Engineer: How does a binder cover exposed aromatic and aliphatic side chains while satisfying the charged and polar groups among them? That is the problem at this largely helical site on a DUF86 domain-containing protein from Coriobacteriia.

The target is: MNEKEADAIAQIAMYCEKIKRAQEKFFPTKDLFNEEALYRDGCAFYVQQIGEHVNDLSEGFIAAHAEIPWHQIRGFRNVIAHAYGNVDAEILWETITEDIPRLAEFCIHLQDERL

The starting 64-residue minibinder is: SEKREENRAASSRFRDLFSRAQQVKEELRKAEEEGDDPEEEERLRKEFEELQDQMDEVFDEVPQ

Co-folded model of the target and the binder:
Amino acid sequence: MNEKEADAIAQIAMYCEKIKRAQEKFFPTKDLFNEEALYRDGCAFYVQQIGEHVNDLSEGFIAAHAEIPWHQIRGFRNVIAHAYGNVDAEILWETITEDIPRLAEFCIHLQDERL
Amino acid sequence: SEKREENRAASSRFRDLFSRAQQVKEELRKAEEEGDDPEEEERLRKEFEELQDQMDEVFDEVPQ
């Protein structure tokens, strides 16, 4: 893994951790997620950044780790566009509760393998 | 309650920062596409990082 890819993975892991802390801070229920704008908008920002950093991963890296849906994750930068836009709270909630924990586990696992 | 009022104030600040960060990121994307002004690219990257740090501070200030 080259330096650019290592930095991208570190950034993705950092944003996954920020989402996890947001979940812990706001007691993660779907109703509270829909009610609390800071919770929703914060998660939207972090997920968007995760999608942006996937662009720094090479095609070789992506092919070697096909268990992660990188194509879908990259799309997060485009689907979750603005705090003021029509962010689909249902899709965002599914993303942070299902996709992000898997991505976080992958990043931790990858970091352990590098040691 | 005081917690709810603090969350609304934090949400408003976060939303403003998010909007500015989105604008800066879009400007950066355009500057990177042009590729003829690396100093402007660096300025925009720095500005985005500063906005991101401020957004993190908003989260840290909100009580659990």

Analyst: Every structure and binding verdict here is predicted from a modeled interface, not measured. Each step swaps binder residues in the baseline, the best design so far.

Engineer: Binder M55 rests against target F45. Can M55V be regarded as beneficial?

Analyst: No, it is predicted to be detrimental. No reliable pose emerges, possibly because valine is too short to reach F45.

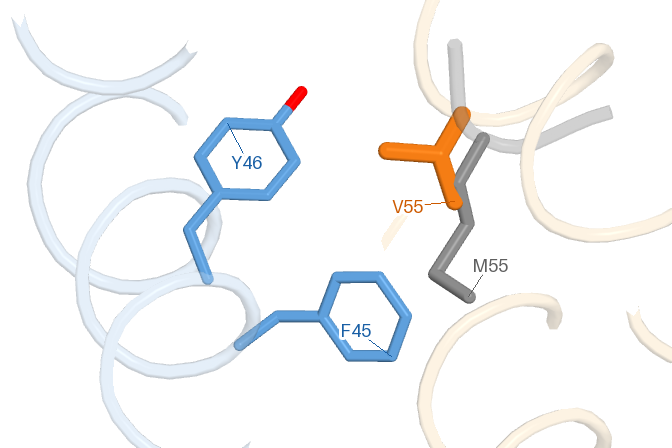
M55V near target F45 and Y46, with the old side chain gray, the new one orange and target residues blue. In every panel, a dashed line is a polar contact in that particular model; some don't hold up in repeat predictions, and the text doesn't count them.

Engineer: Binder F14 touches target L38, D41, G42 and F45; binder F18 touches F45 and A83; binder K25 touches E52. Are F14A, F18V and K25Q together harmful or helpful?

Analyst: Neither; the prediction is roughly neutral, so the baseline stays. A14 retains target L38, V18 retains F45, and Q25 hydrogen-bonds to Q49. New contacts from binder A21, V58 and V62 may offset the lost rings.

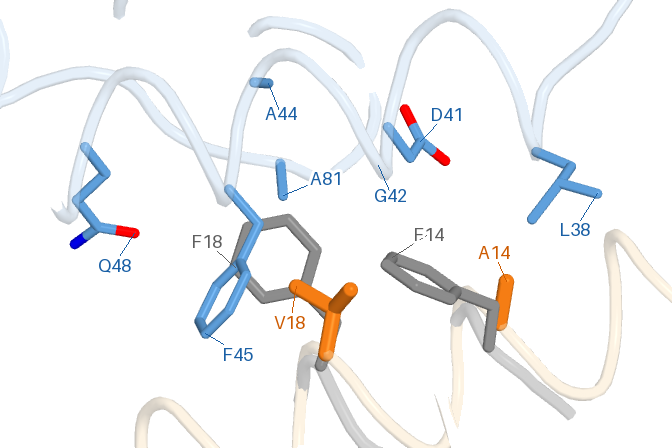
F18V and F14A near target L38, D41 and F45.

Engineer: Binder R15 forms a salt bridge with target D41 and meets Y84, including through a backbone hydrogen bond. Evaluate the effect of R15W on affinity.

Analyst: Predicted affinity decreases, and the pose becomes uncertain. Tryptophan cannot supply the positive charge that D41 probably favors.

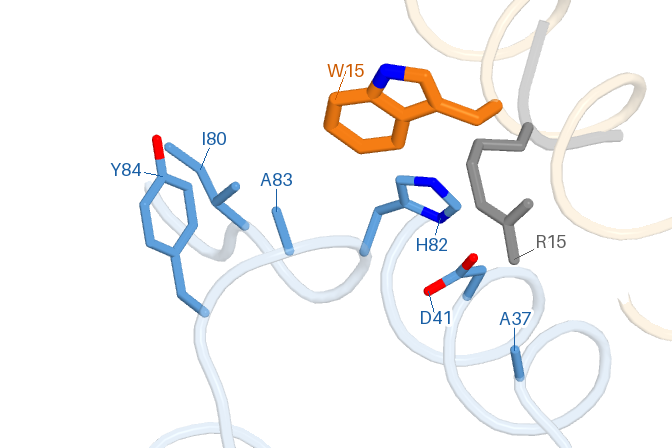
R15W near target D41 and Y84.

Engineer: Binder F18 lies against target F45 and A83. Is the binder worse than the baseline after F18W?

Analyst: No, it is predicted to bind better, and W18 is carried forward. It contacts target D41, A44, F45, Q48 and Y84, hydrogen-bonding to Q48. The larger ring probably covers more of this mixed surface.

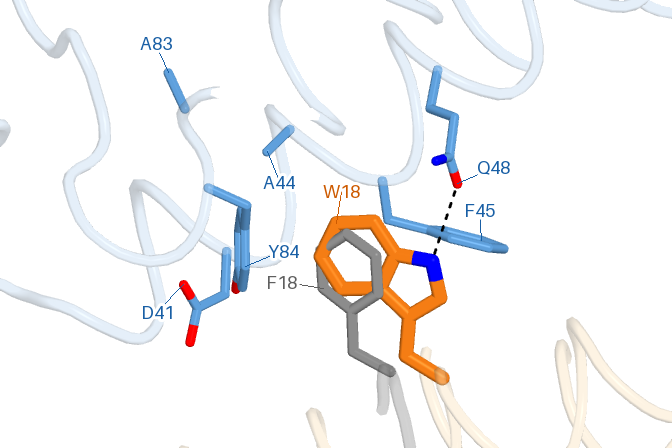
F18W near target A44, F45, Q48 and Y84.

Engineer: Binder R29 forms a salt bridge with target E52. Predict the consequence of R29F.

Analyst: Probably no change in engagement, so R29 stays. F29 finds no lasting partner, and binder K25 loses its hydrogen bond to target Q49. These polar links may add little in competition with water.

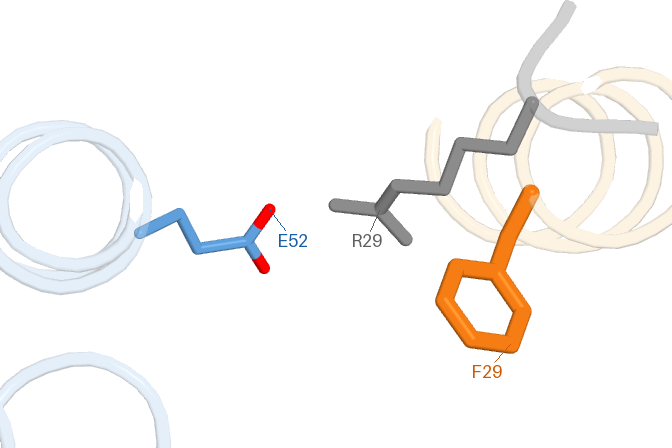
R29F near target E52.

Engineer: In the binder's second helix, F59 contacts target A22, K25, F26, L38 and G42. Can F59I be considered beneficial?

Analyst: Yes, the predicted benefit is large, and I59 joins the baseline. It sits against target L38 and Y46, while binder D56 gains packing with K18 and binder V62 with F26. A compact, branched hydrophobe may let its neighbors settle closer.

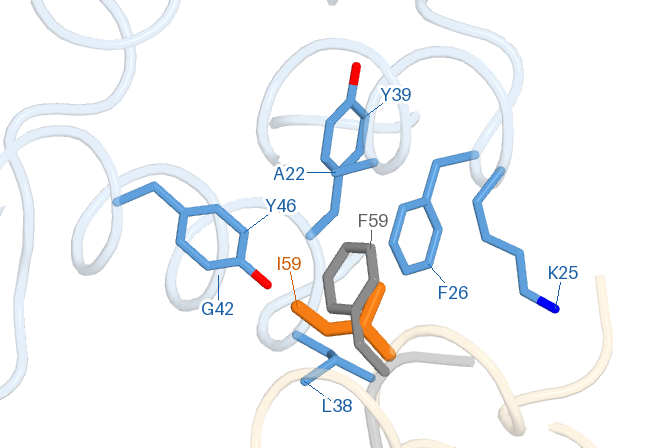
F59I near target F26, L38 and Y46.

Engineer: Binder S11 grazes target A37, L38 and D41; binder Q52 hydrogen-bonds to Y15 and touches F45; binder I59 meets L38 and Y46. Do S11A, Q52M and I59R harm or help the complex?

Analyst: They are predicted to harm it greatly, leaving no dependable pose. Burying a charge beside target L38 is a plausible cause, though no swap is isolated.

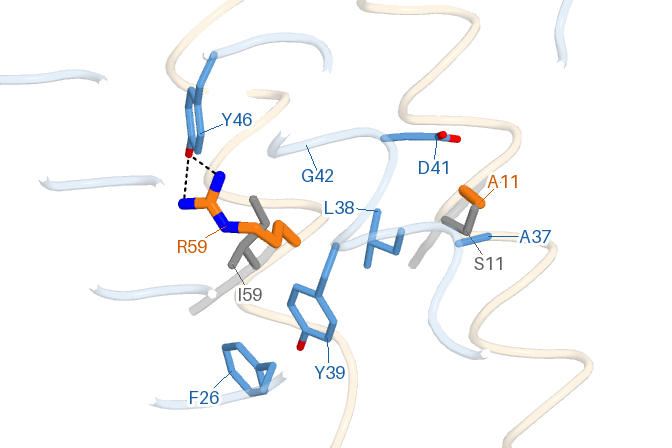
I59R and S11A near target A37, L38 and Y46.

Engineer: In the binder's tail, V62 touches target F26 and L38 and makes a backbone hydrogen bond to target K25. How does V62Y affect affinity?

Analyst: There is no discernible predicted effect, so V62 stays. Tyrosine repeats those contacts, and new ones from binder N7 to target E36, A37 and L38 bring no evident gain.

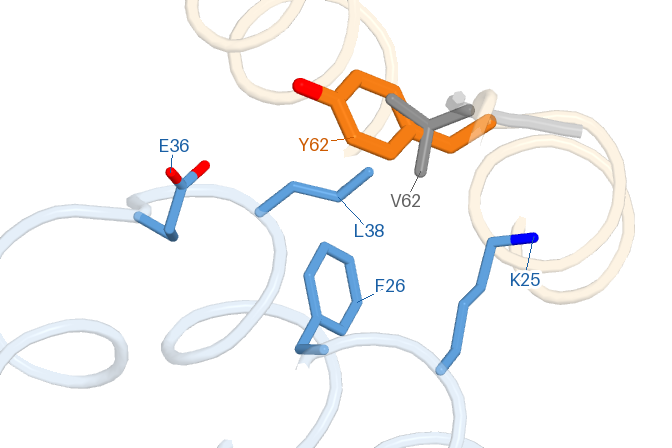
V62Y near target K25, F26, E36 and L38.

Engineer: Binder S11 only brushes target A37, L38 and D41. Does S11I make a worse binder?

Analyst: No, predicted binding is about the same, and S11 remains. Isoleucine leans on target A37 and L38, perhaps offset by losing binder N7's hydrogen bond to E36 and binder R15's packing against D41.

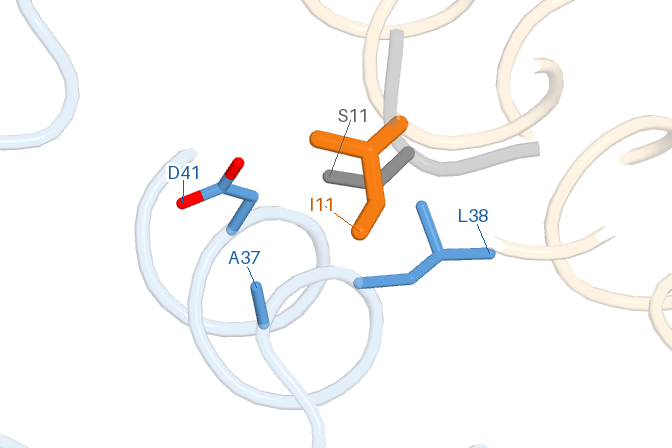
S11I near target A37, L38 and D41.

Engineer: Binder Q52 meets target Y15 and F45, and I59 meets L38 and Y46. Binder D60 has a backbone hydrogen bond to target K25, and Q64 touches target K25 and F26. Predict the consequence of Q52M, I59L, D60Q and Q64L.

Analyst: Much weaker engagement is expected. Most contacts persist and L59 adds target G42, although the hydrogen bond to Y15 disappears. The contacts do not readily explain so large a drop.

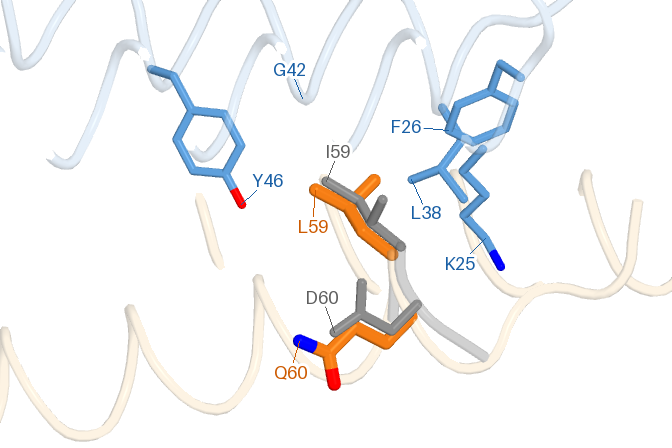
I59L and D60Q near target K25, L38 and Y46.

Engineer: Binder S11 skims target A37, L38 and D41; binder K25 hydrogen-bonds to Q49; binder F48 touches F45; binder I59 meets L38 and Y46. Are S11T, K25N, F48Y and I59T beneficial together?

Analyst: No, they are predicted to be highly detrimental, with no trustworthy pose. Adding hydroxyls at hydrophobic contacts may be costly, but the individual effects cannot be separated.

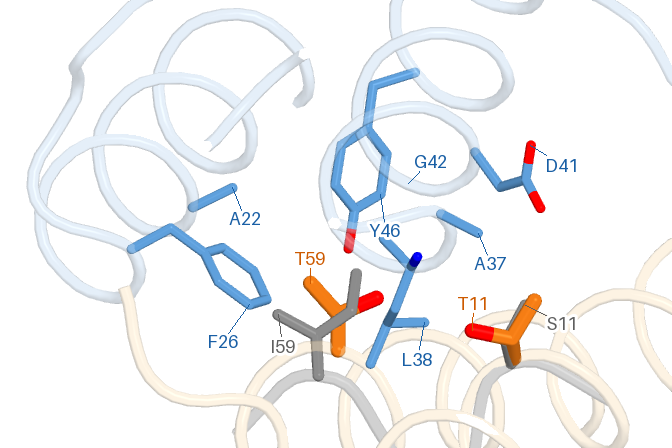
I59T and S11T, laid onto the earlier design's pose, near target L38 and Y46.

Engineer: Binder Q22 and E61 graze target Q48 and K25, respectively. Binder M55 covers target F45, while binder D56 pairs with K18 and hydrogen-bonds to Y46. Are Q22N, M55Q, D56T and E61D harmful or helpful?

Analyst: Very harmful, by prediction. Q55 still reaches target F45, but T56 loses the salt bridge and hydrogen bond, and binder I59 leaves L38. Lost charge pairing and a polar group against F45 could both contribute.

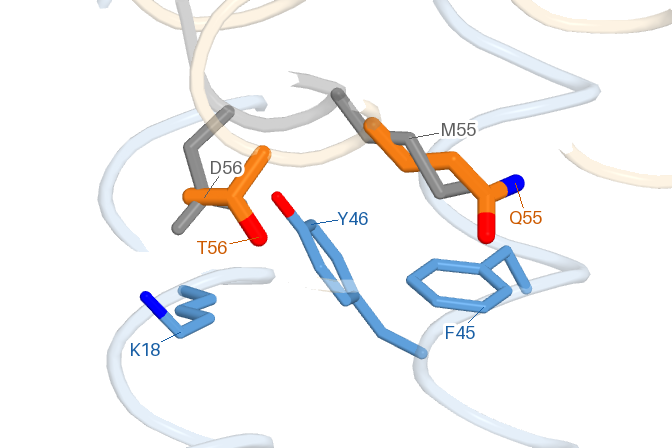
D56T and M55Q near target K18, F45 and Y46.

Engineer: Binder Q22 grazes target Q48, binder K25 hydrogen-bonds to Q49, binder E26 has no steady partner, and Q64 touches target K25 and F26. Evaluate Q22D, K25Q, E26A and Q64V.

Analyst: Predicted affinity increases, and all four enter the baseline. D22 hydrogen-bonds to target Q48 in place of binder W18. Q25 keeps the Q49 bond and touches target E52, V64 keeps the same partners, and A26 remains unengaged. Better polar matching may help, though no swap earns sole credit.

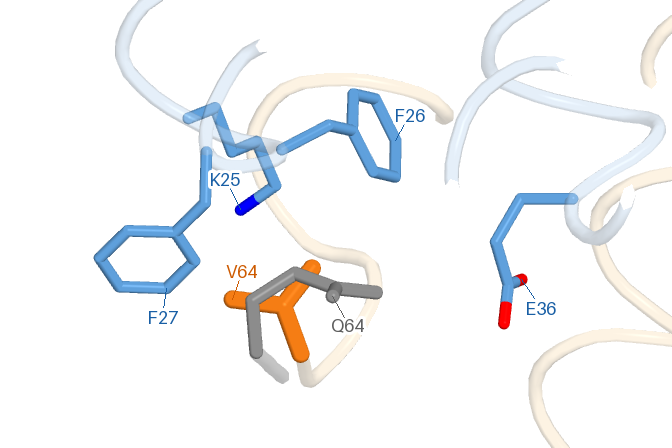
Q64V near target K25 and F26.

Engineer: Binder S11 still lightly touches target A37, L38 and D41. Is S11I worse than this baseline?

Analyst: No, modeled binding is about the same, so serine stays. I11 contacts target A37 and L38, and binder W18 regains its Q48 hydrogen bond, apparently to little effect.

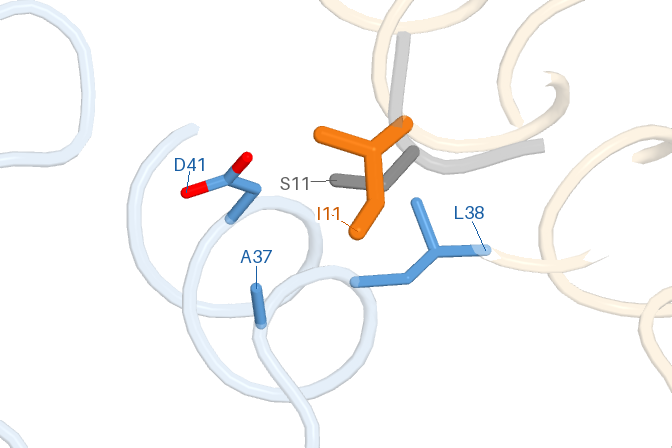
S11I beside target A37, L38 and D41.

Engineer: Binder W18 spans target D41, A44, F45, Q48 and I80. Binder M55 meets F45, binder D56 holds target K18 and Y46, and binder V58 touches L38. Predict the consequence of W18I, M55K, D56E and V58T.

Analyst: Engagement is expected to be far weaker, with no credible pose. Shrinking the ring while making hydrophobic contacts polar or charged probably undermines both helices' fit.

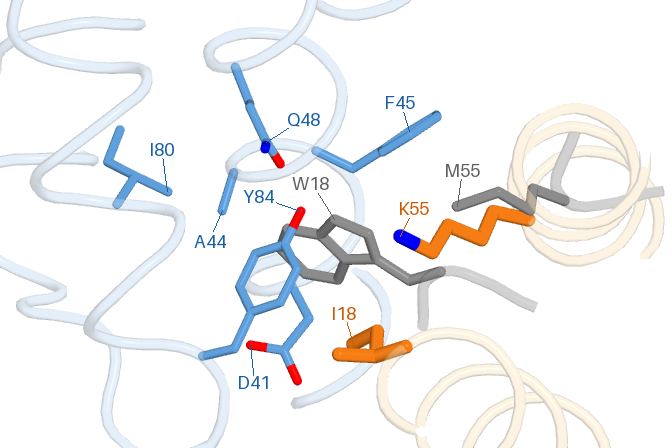
W18I and M55K near target F45, Q48 and I80.

Engineer: Binder N7 and Q52 hydrogen-bond to target E36 and Y15, respectively, and V62 meets target K25, F26 and L38. Can N7Q, Q52V and V62Y be regarded as beneficial?

Analyst: Yes, they are predicted to help, and all are kept. Y62 adds a hydrogen bond to target E36, which Q7 only brushes. V52 trades target Y15 for F45, and binder R29 gains a salt bridge with target D56. V62Y alone is neutral on an earlier baseline, so the gain may depend on its companions.

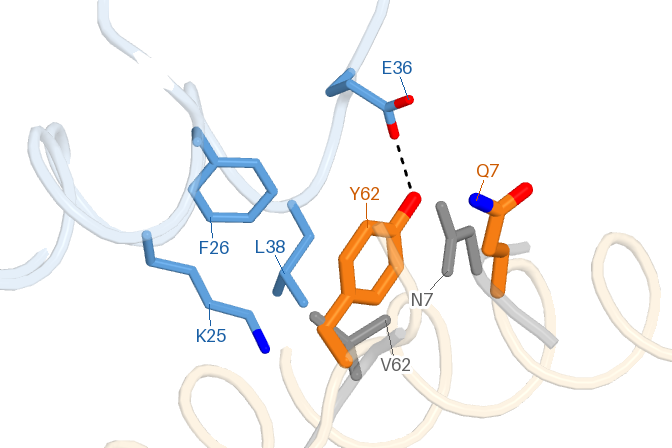
V62Y and N7Q near target F26, E36 and L38.

Engineer: Binder A10 grazes target L38; binder F14 covers L38, D41, G42 and F45; Y62 meets target K25, F26, E36 and L38. Are A10M, F14Y and Y62V harmful or helpful?

Analyst: Neither, in the prediction, so the baseline stands. M10 rests on target L38, while Y14 loses F45 and V62 loses E36. Gains and losses may cancel.

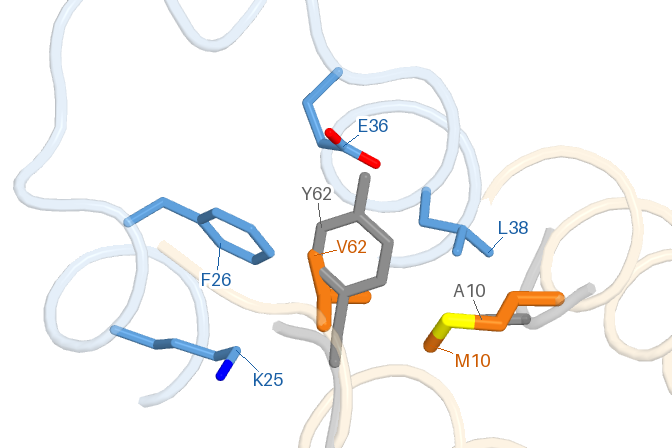
Y62V and A10M near target F26, E36 and L38.

Engineer: Binder S11 now skims target A37 and L38. Evaluate the effect of S11I on affinity.

Analyst: No discernible effect is predicted, and serine stays. Isoleucine again rests against both, suggesting that extra bulk here adds little.

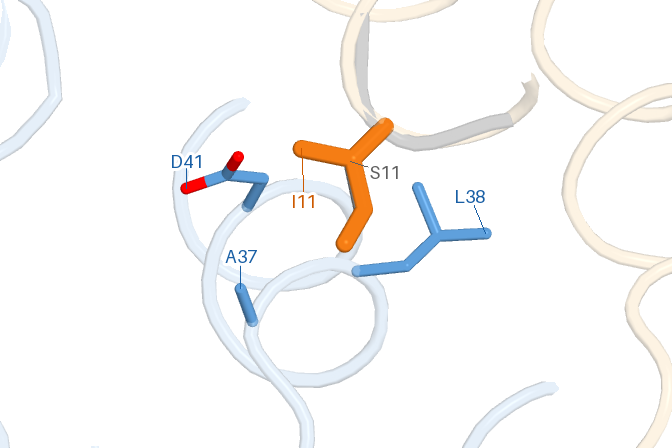
S11I alongside target A37, L38 and D41.

Engineer: Which design comes out best?

Analyst: The one carrying N7Q, F18W, Q22D, K25Q, E26A, Q52V, F59I, V62Y and Q64V. It is predicted to bind far better than the start, with a confidently modeled interface.

Its sequence is: SEKREEQRAASSRFRDLWSRADQVQAELRKAEEEGDDPEEEERLRKEFEELVDQMDEVIDEYPV

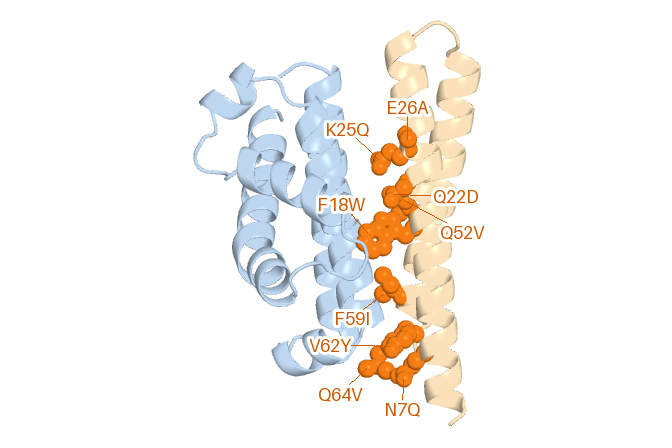
The final complex, with the target pale blue, the binder pale orange and side chains that differ from the start as orange spheres.

Engineer: What does this target want from a binder?

Analyst: The predictions favor well-fitted hydrophobic cover over target L38, F45 and Y46. Single swaps give the clearest evidence: a broad tryptophan at binder position 18, methionine over valine at 55, and a compact isoleucine at 59.

Around that core, they favor complementary charges, with binder R15 facing target D41 and binder D56 facing target K18, though the latter is only tested in combinations. Grouped swaps also support hydrogen bonds from binder D22, Q25 and Y62 to target Q48, Q49 and E36, respectively, and valines at binder 52 and 64.

They disfavor replacing binder R15 with tryptophan, and every combination that puts a polar or charged side chain at binder 55 or 59. Extra contact alone, as at binder 11, brings no predicted gain.